# Nanobody design against a Microcoleaceae leucine-rich repeat protein

The target, a leucine-rich repeat domain-containing protein from Microcoleaceae: MSSLEPEITKTFTCFADWCLHKDSLSKEAKHTIDLLLEIAGTSDCEEADRILSNRTELDLSSNQITDISGLSPLANLTYLYLEDNQITDISGLSTLTNLTYFNLRYNQITDISGLSPFTNLTYLNLNYNQITDISGLSTLTNLTYLNLRDNQITDIGGLSTLTNLIKLILGNR

The starting nanobody, numbered sequentially along its chain: QVQLQESGGGLVQPGGSLRLSCAASGSIAGILYMGWYRQPPGKQREWVATISDDDIKPYADSVKGRFAISRDNAKNTVYLQMNDLKPEDTAVYYCNALQRGSKSWGQGTQVTVSS

Co-folded model of the target and the binder:
């Protein structure tokens, strides 16, 4: 039997929806919701929604996270730390357009096309991922810091639009 | 595990300054960042500032321009210089550190800003 019903995920518009239905989610999605509840310091879904929705910073580093879809309602975030997890897919975060600082170091990301909406980013760390195609970065023209070290990049043409970069870190090892 | 010890808290008047220290000991290799959080009375713990291993220093909006985070690698110590302190800065201040696979927290140091 499926751990996630398609209709349920289509109706989620706030963190309380994710929280109230967390036992119907995959184990991976539920894990992230449980971590968010721990950060909120409450098991009450409505109270957690209020607390988490008002946050501008969130640190979920080193939590064995794979599924970040439950973060999608947290649209006020400006700083997000997801270092040292097992994330491969970031496409579900398109609503987090207020991010200015995004740290995804030490994950398993291959496709960064999902980053194109984050046009307010000034800092992006993608060190130690599995990225080959960086064309998805071309919209991020406010970047001043970009770390792409220890990836599998073969073509740096996608960086030509990033004229505000102060620090660019490339290479392997 | 890394062990963290905060110091430097105390009672100060509005407009005053304090410098907090967080000394790291034990298994200190591979720290990716250290930072400061605070917990005001009756409120949730909130982020203050971070210093990464590549020396990037983001700050919460409420403290920008007043607080400065720095590091002395020879002493394995991170500092938080707090200037122009306000009553709303009253909190227990916690240091944290991230290593691959773990986060560590100090026990906290009290900062009280009152007339």
């Amino acid at each position: 039997m499926s751990s996630l019903e398609p209709e349920i995920t289509k109706t989620f518009t706030c963190f309380a929806d994710w929280c109230l239905h967390k036992d119907s989610l995959s184990k991976e999605a539920k894990h992230t919701i449980d971590l968010l509840l721990e950060i909120a310091g409450t098991s009450d879904c409505e109270e957690a929604d209020r607390i988490l929705s008002n946050r501008t910073e969130l640190d979920l580093s080193s939590n064995q996270i794979t599924d970040i879809s439950g973060l999608s309602p947290l649209a006020n975030l400006t700083y997000l730390y997801l270092e040292d997890n097992q994330i491969t897919d970031i496409s579900g975060l398109s609503t987090l357009t207020n991010l200015t600082y995004f740290n995804l170091r030490y994950n398993q990301i291959t496709d960064i096309s999902g980053l194109s909406p984050f046009t307010n980013l000034t800092y992006l760390n993608l060190n130690y991922n599995q990225i080959t195609d960086i064309s998805g970065l071309s919209t991020l023209t406010n970047l001043t810091y970009l770390n792409l070290r220890d990836n599998q990049i073969t073509d740096i043409g996608g960086l030509s639009t990033l004229t505000n970069l102060i620090k660019l870190i490339l290479g392997n090892r | 595990q890394v062990q963290l010890q905060e110091s430097g808290g105390g009672l100060v008047q509005p407009g005053g300054s304090l410098r907090l220290s967080c000394a790291a000991s034990g298994s200190i290799a591979g720290i990716l960042y250290m930072g400061w959080y605070r917990q005001p009375p009756g409120k949730q713990r909130e982020w203050v500032a971070t210093i990464s291993d590549d020396d990037i220093k983001p700050y919460a909006d409420s403290v920008k321009g007043r607080f400065a985070i720095s590091r002395d690698n020879a002493k394995n110590t991170v500092y938080l210089q707090m200037n122009d302190l306000k009553p709303e800065d009253t909190a227990v201040y916690y240091c944290n550190a991230l290593q691959r696979g773990s986060k560590s927290w100090g026990q906290g140091t009290q900062v009280t800003v009152s007339s």

All structures and binding outcomes here are computer predictions, not measurements.

## The CDRs around target Asp59

The first candidate, Ile56Val/Lys103Ser, is predicted to weaken binding greatly. In the starting design, CDR2's Ile56 rests against target Tyr123 and Tyr145, while CDR3's Lys103 forms a salt bridge with target Asp59 and hydrogen-bonds to its backbone. The model cannot place the variant reliably. Both replacements shorten a contacting side chain, so either could be responsible.

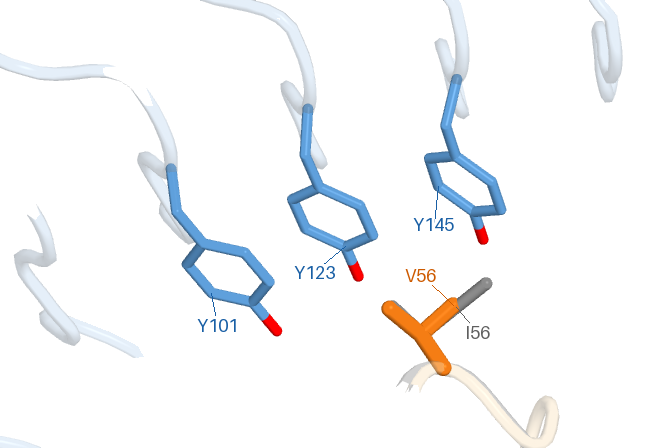
Ile56Val near target Tyr101, Tyr123 and Tyr145, laid onto the earlier pose, with the old side chain gray, the new one orange and target residues blue. Throughout, dashed lines are the polar contacts of just the one model drawn; the text goes by what most predictions agree on, which may be fewer bonds.

With Tyr33Arg/Ser102Lys/Lys103Tyr, predicted affinity falls. In CDR1, Arg33 trades the tyrosine's hydrogen bond to target Asp59 for salt bridges with Asp59 and Glu83. In CDR3, Lys102 pairs with target Glu38, while Tyr103 gives up the lysine's salt bridge and meets target Ile39. The pose shifts, and CDR2 loses hydrogen bonds to target Tyr81 and Tyr145, which may outweigh the new charge pairs.

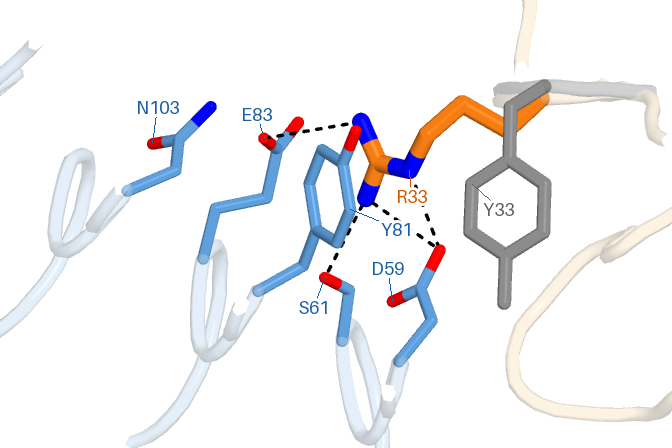
Tyr33Arg among target Asp59, Ser61, Tyr81 and Glu83, with the old binder laid onto the new pose.

Tyr33Trp/Gly101Ala/Ser102Asp is predicted to destabilize the complex severely, and no dependable pose emerges. Tryptophan lacks the hydroxyl that Tyr33 offers target Asp59. Alanine may constrain CDR3 where the backbone of Gly101 bonds to target Ser62 and Asp84, and Asp102 brings negative charge toward an acidic surface.

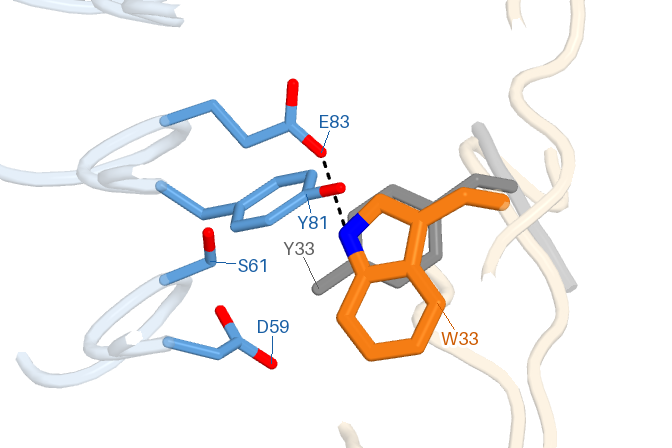
Tyr33Trp beside target Asp59, Ser61, Tyr81 and Glu83.

Predicted affinity also drops steeply for Tyr33Phe/Arg100Pro, whose placement is uncertain. Phenylalanine keeps the ring that lies against target Tyr81 and Glu83 but cannot hydrogen-bond to Asp59. Proline removes Arg100's salt bridge to target Asp84 and restricts the CDR3 backbone.

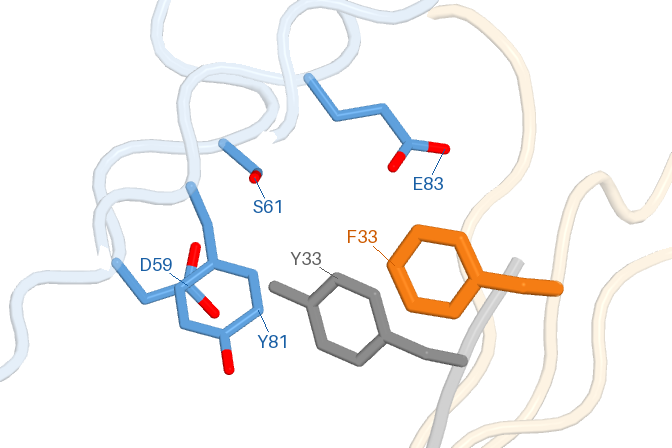
Tyr33Phe with target Asp59, Ser61, Tyr81 and Glu83.

## The target's tyrosines and the Ser62–Asp84 edge

Ile56Glu/Pro58Gly/Arg100Lys is predicted to weaken binding sharply. In the starting design, CDR2's Ile56 and Pro58 cover target Tyr79, Tyr101, Tyr123 and Tyr145. A carboxylate and a glycine offer these rings little hydrophobic surface, a plausible cost, though the model gives no trustworthy pose to check.

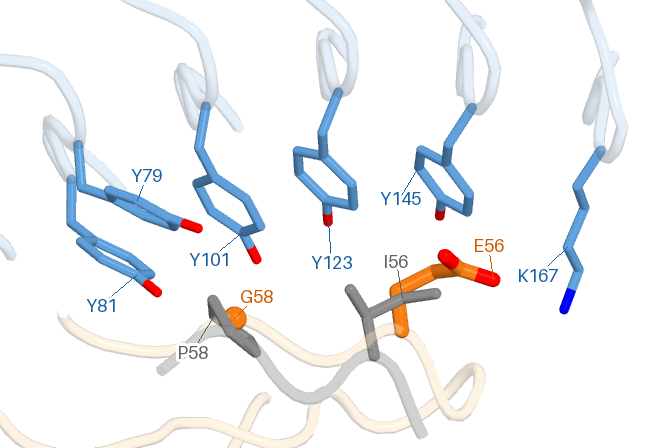
Ile56Glu/Pro58Gly facing target Tyr79, Tyr81, Tyr101, Tyr123 and Tyr145.

For Arg100Lys/Lys103Ser, predicted affinity decreases greatly, again without a settled pose. Lysine keeps the charge of Arg100 but lacks the flat guanidinium group suited to target Asp84 and Tyr106. Serine cannot form a salt bridge with target Asp59. Both replacements have appeared in earlier poorly predicted candidates, but neither is tested alone.

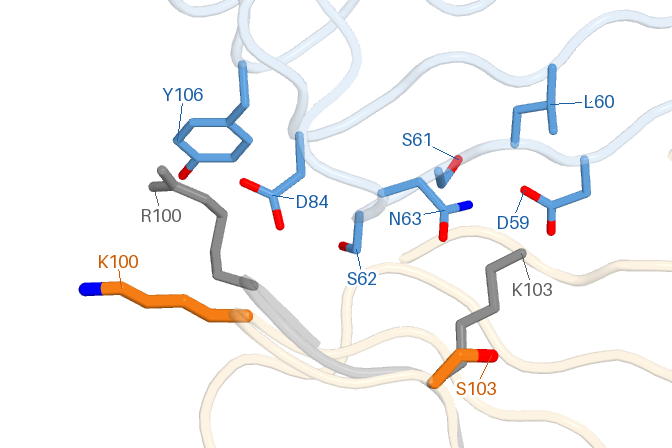
Arg100Lys/Lys103Ser near target Asp59, Ser61, Asp84 and Tyr106, laid onto the earlier pose.

Ile56Arg/Tyr59Leu is predicted to destabilize the complex strongly and leaves the docking unresolved. Like glutamate, arginine at position 56 puts a charge where isoleucine meets target Tyr123 and Tyr145. The binder's Tyr59 bonds to target Tyr79 through its backbone, which leucine retains, so any harm there may be indirect.

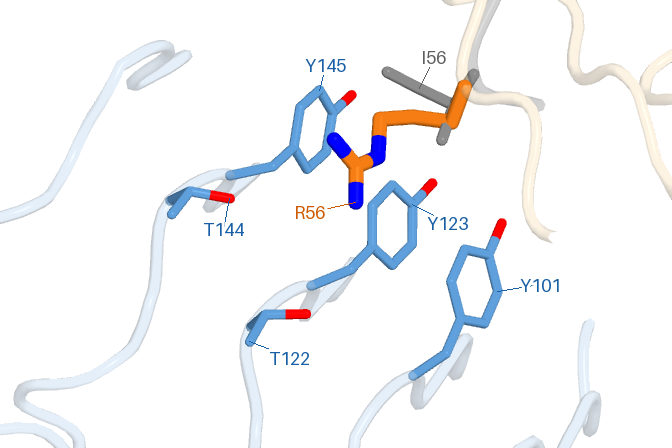
Ile56Arg beside target Tyr101, Tyr123 and Tyr145.

Ser102Asp/Lys103Tyr brings a large fall in predicted affinity, with no reliable structure. Ser102 only grazes target Ser62, but together the replacements swap a positive charge for a negative one near target Asp59, so repulsion is a reasonable guess. The starting design remains the current lead.

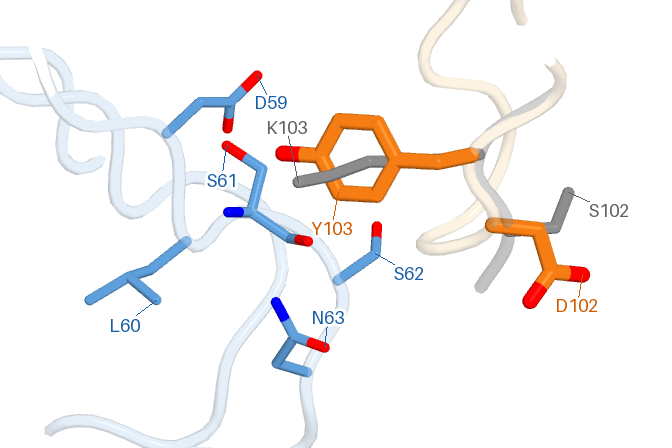
Ser102Asp/Lys103Tyr near target Asp59, Ser61, Ser62 and Asn63, laid onto the earlier pose.

## The Asp59–Glu83 patch

Tyr33Arg/Leu98Tyr/Gln99Ala is predicted to strengthen binding and becomes the current lead. Arg33 again bridges target Asp59 and Glu83, hydrogen-bonds to Ser61 and lies against Tyr81. In CDR3, Tyr98 keeps leucine's contacts with target Ser61 and Glu83 and adds a hydrogen bond to Ser62, while Ala99 loses glutamine's backbone bond to that serine. The binder's Asp54 also gains a hydrogen bond to target Tyr123.

A cation and a hydroxyl-bearing ring plausibly suit this acidic, polar patch. However, Tyr33Arg also appears in the less favorable second candidate, so its companions matter.

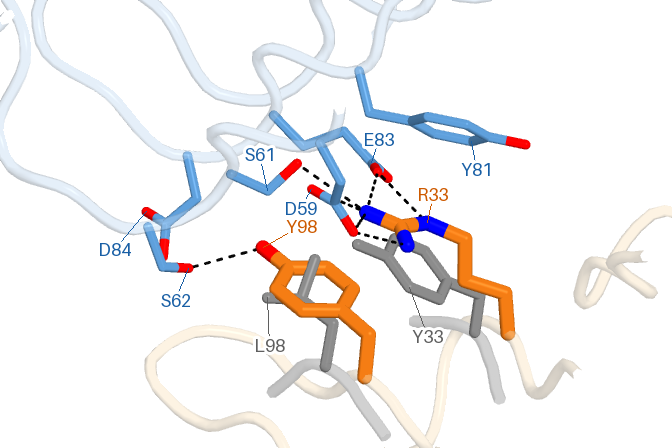
Tyr33Arg/Leu98Tyr among target Asp59, Ser61, Ser62, Tyr81 and Glu83.

## CDR2 at target Tyr123 and Tyr145

Against the new lead, predicted affinity decreases with Asp54Val/Tyr59Ile. CDR2's Asp54 hydrogen-bonds to target Tyr123 and Tyr145, whereas valine merely touches Tyr145. The neighboring Asp53 also loses its salt bridge to target Arg105. Binder position 59 makes little contact before or after, so the lost polar interactions are the likelier cause.

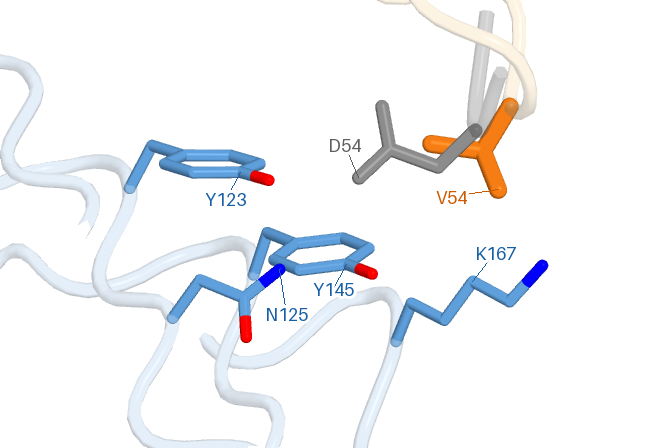
Asp54Val with target Tyr123, Asn125, Tyr145 and Lys167.

Asp54Ile/Lys103Leu is predicted to weaken binding substantially. Ile54 touches target Tyr123 and Tyr145 but cannot hydrogen-bond to their hydroxyls. Leu103 loses the salt bridge to target Asp59 and finds no lasting contact in its place. Both sites appear to need more than a nonpolar side chain.

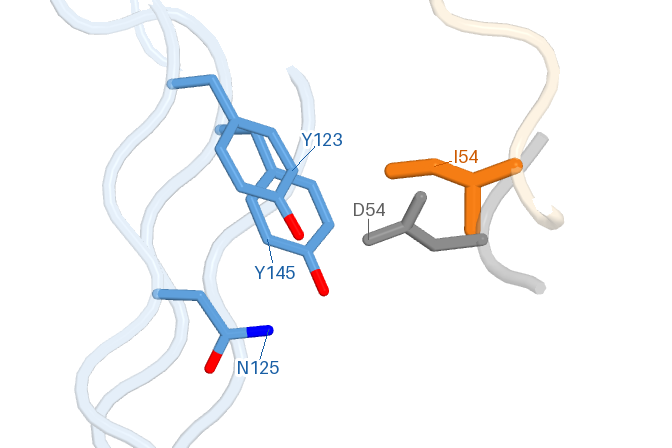
Asp54Ile beside target Tyr123, Asn125 and Tyr145.

Ser52Met/Asp54Thr is predicted to destabilize the complex markedly. CDR2's Ser52 hardly reaches target Tyr101, while methionine spreads across Tyr81, Tyr101 and Tyr123. Thr54 touches Tyr145 but, despite its hydroxyl, keeps neither of aspartate's bonds. The added contact evidently fails to compensate, or is itself crowding.

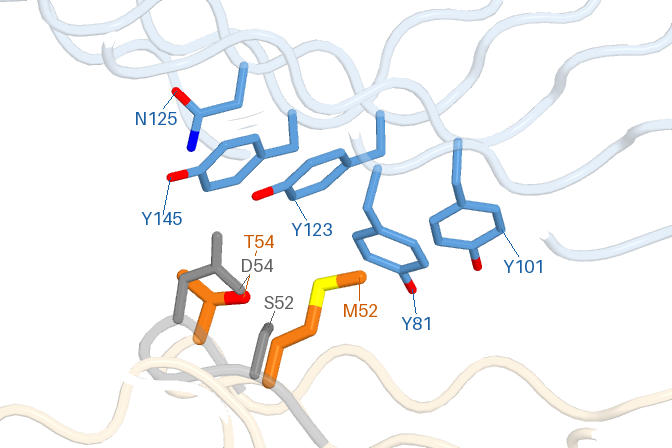
Ser52Met/Asp54Thr facing target Tyr81, Tyr101, Tyr123 and Tyr145.

## From target Ile39 to Tyr101

With Ile56Phe/Lys103Tyr, predicted affinity rises, and this candidate becomes the current lead. The pose shifts, and Phe56 lies against target Tyr79 and Tyr101, where isoleucine met Tyr101 and Tyr123. Tyr103 trades the salt bridge for contact with Ile39 on a target helix and hydrogen bonds to target Arg55 and the Asp59 backbone. Framework Tyr37 and Gln44 gain hydrogen bonds to target Arg55 and the Ile51 backbone, respectively, while the binder's Asp54 leaves Tyr145.

An aromatic ring plausibly suits the target's tyrosines. Lys103Tyr fares poorly in earlier predictions, both times with a charged replacement at 102. Here Ser102 is intact and Arg33 also pairs with target Asp59, which may make the lysine dispensable.

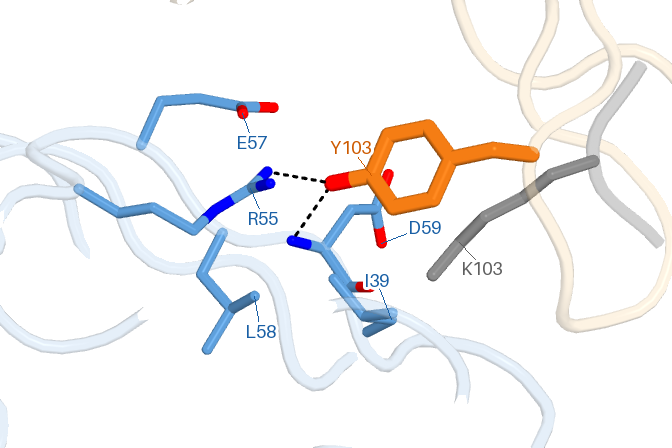
Lys103Tyr among target Ile39, Arg55, Glu57 and Asp59, with the old binder laid onto the new pose.

Leu32Lys/Pro58Ala is predicted to stabilize the complex, and both replacements join the current lead. CDR1's Lys32 keeps leucine's contact with target Glu83 and adds Ser61, while Ala58 touches target Tyr79 as proline did. These small changes do not clearly explain the gain. A positive charge near Glu83 may help, though no salt bridge is modelled.

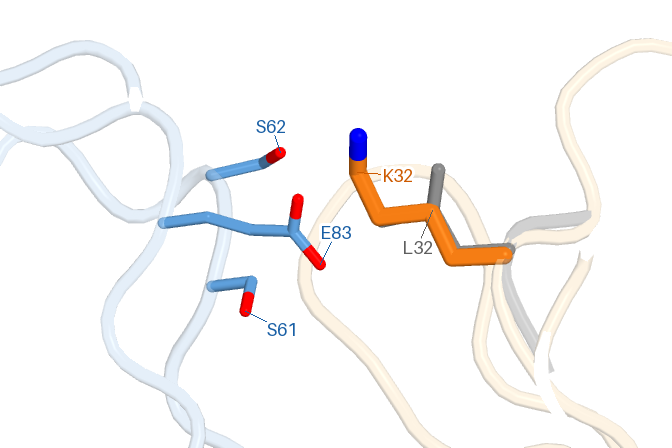
Leu32Lys beside target Ser61, Ser62 and Glu83.

## The Asp59–Asn63 segment and Tyr81

Predicted affinity falls sharply with Ser52Asn/Tyr98Trp/Arg100Lys. In the current lead, Tyr98 lies along target Asp59, Leu60 and Ser61, hydrogen-bonding to the Asp59 and Ser61 backbones and to Asn63. Tryptophan keeps some contact but none of those bonds. Asn52 gains hydrogen bonds to target Tyr81 and Tyr101, and position 100 stays peripheral. The binder's Lys32 leaves target Glu83 and approaches the like-charged Arg105. The disrupted network around position 98 is a likely contributor.

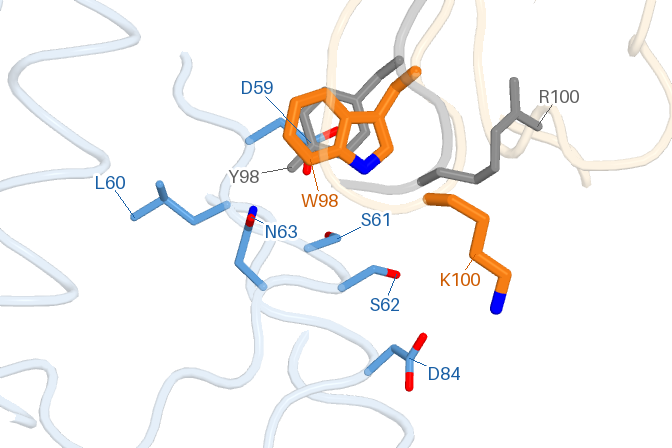
Tyr98Trp/Arg100Lys with target Asp59, Leu60, Ser61, Asn63 and Asp84.

Ser52Met/Tyr98Asn is likewise predicted to weaken binding greatly. Asn98 hydrogen-bonds to target Asp59 and the Ser61 backbone but no longer reaches Leu60 or Asn63, and Met52 leans on target Tyr81. Again the binder's Gly101 loses its backbone bond to target Asn63, and Lys32 nears target Arg105. Tyrosine's combination of ring and hydroxyl may be hard to replace, but both candidates that remove it also enlarge Ser52.

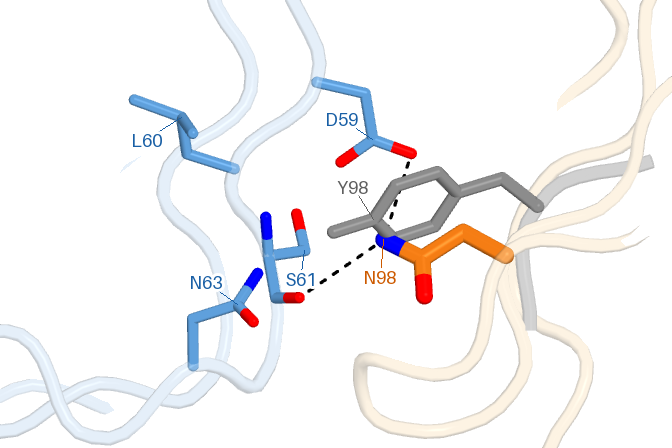
Tyr98Asn beside target Asp59, Leu60, Ser61 and Asn63.

## The resulting interface

The best design carries Leu32Lys/Tyr33Arg/Ile56Phe/Pro58Ala/Leu98Tyr/Gln99Ala/Lys103Tyr. Its interface is modelled with confidence, and its predicted affinity is far above the starting design's.

Its sequence is: QVQLQESGGGLVQPGGSLRLSCAASGSIAGIKRMGWYRQPPGKQREWVATISDDDFKAYADSVKGRFAISRDNAKNTVYLQMNDLKPEDTAVYYCNAYARGSYSWGQGTQVTVSS

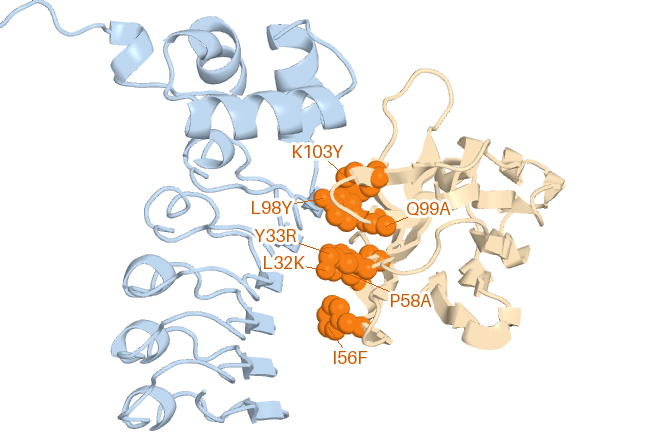
The whole final complex, with the target pale blue, the binder pale orange and side chains that differ from the start as orange spheres.

## What the predictions favor

No replacement is tested alone, so these preferences are inferred from combinations. Around target Asp59 and Glu83, the predictions favor positive charge, with arginine at binder position 33 bridging both acids and lysine at 32 nearby. They favor tyrosine at binder positions 98 and 103, where a ring supplies surface and a hydroxyl can hydrogen-bond. Tyr98 follows the target's Asp59–Asn63 segment, and Tyr103 reaches target Ile39, Arg55, Glu57 and Asp59, provided its surroundings suit it.

The target's tyrosines appear to prefer hydrophobic cover. In the best design, the binder's Phe56 meets target Tyr101 and Tyr123, and its Ala58 and Trp47 meet Tyr79. The framework contributes further through Tyr37, bonded to target Arg55 and Glu57, and Gln44, against target Ile51.

The predictions also favor keeping the binder's Ser52, Asp54, Tyr59, Arg100, Gly101 and Ser102, although several make little contact in the final pose. Binder changes to avoid are larger side chains at 52, charges at 56 or 102, tryptophan or phenylalanine at 33, tryptophan or asparagine at 98, and serine or leucine at 103. Extra contacts alone are a poor guide, since several candidates gain them while predicted affinity falls.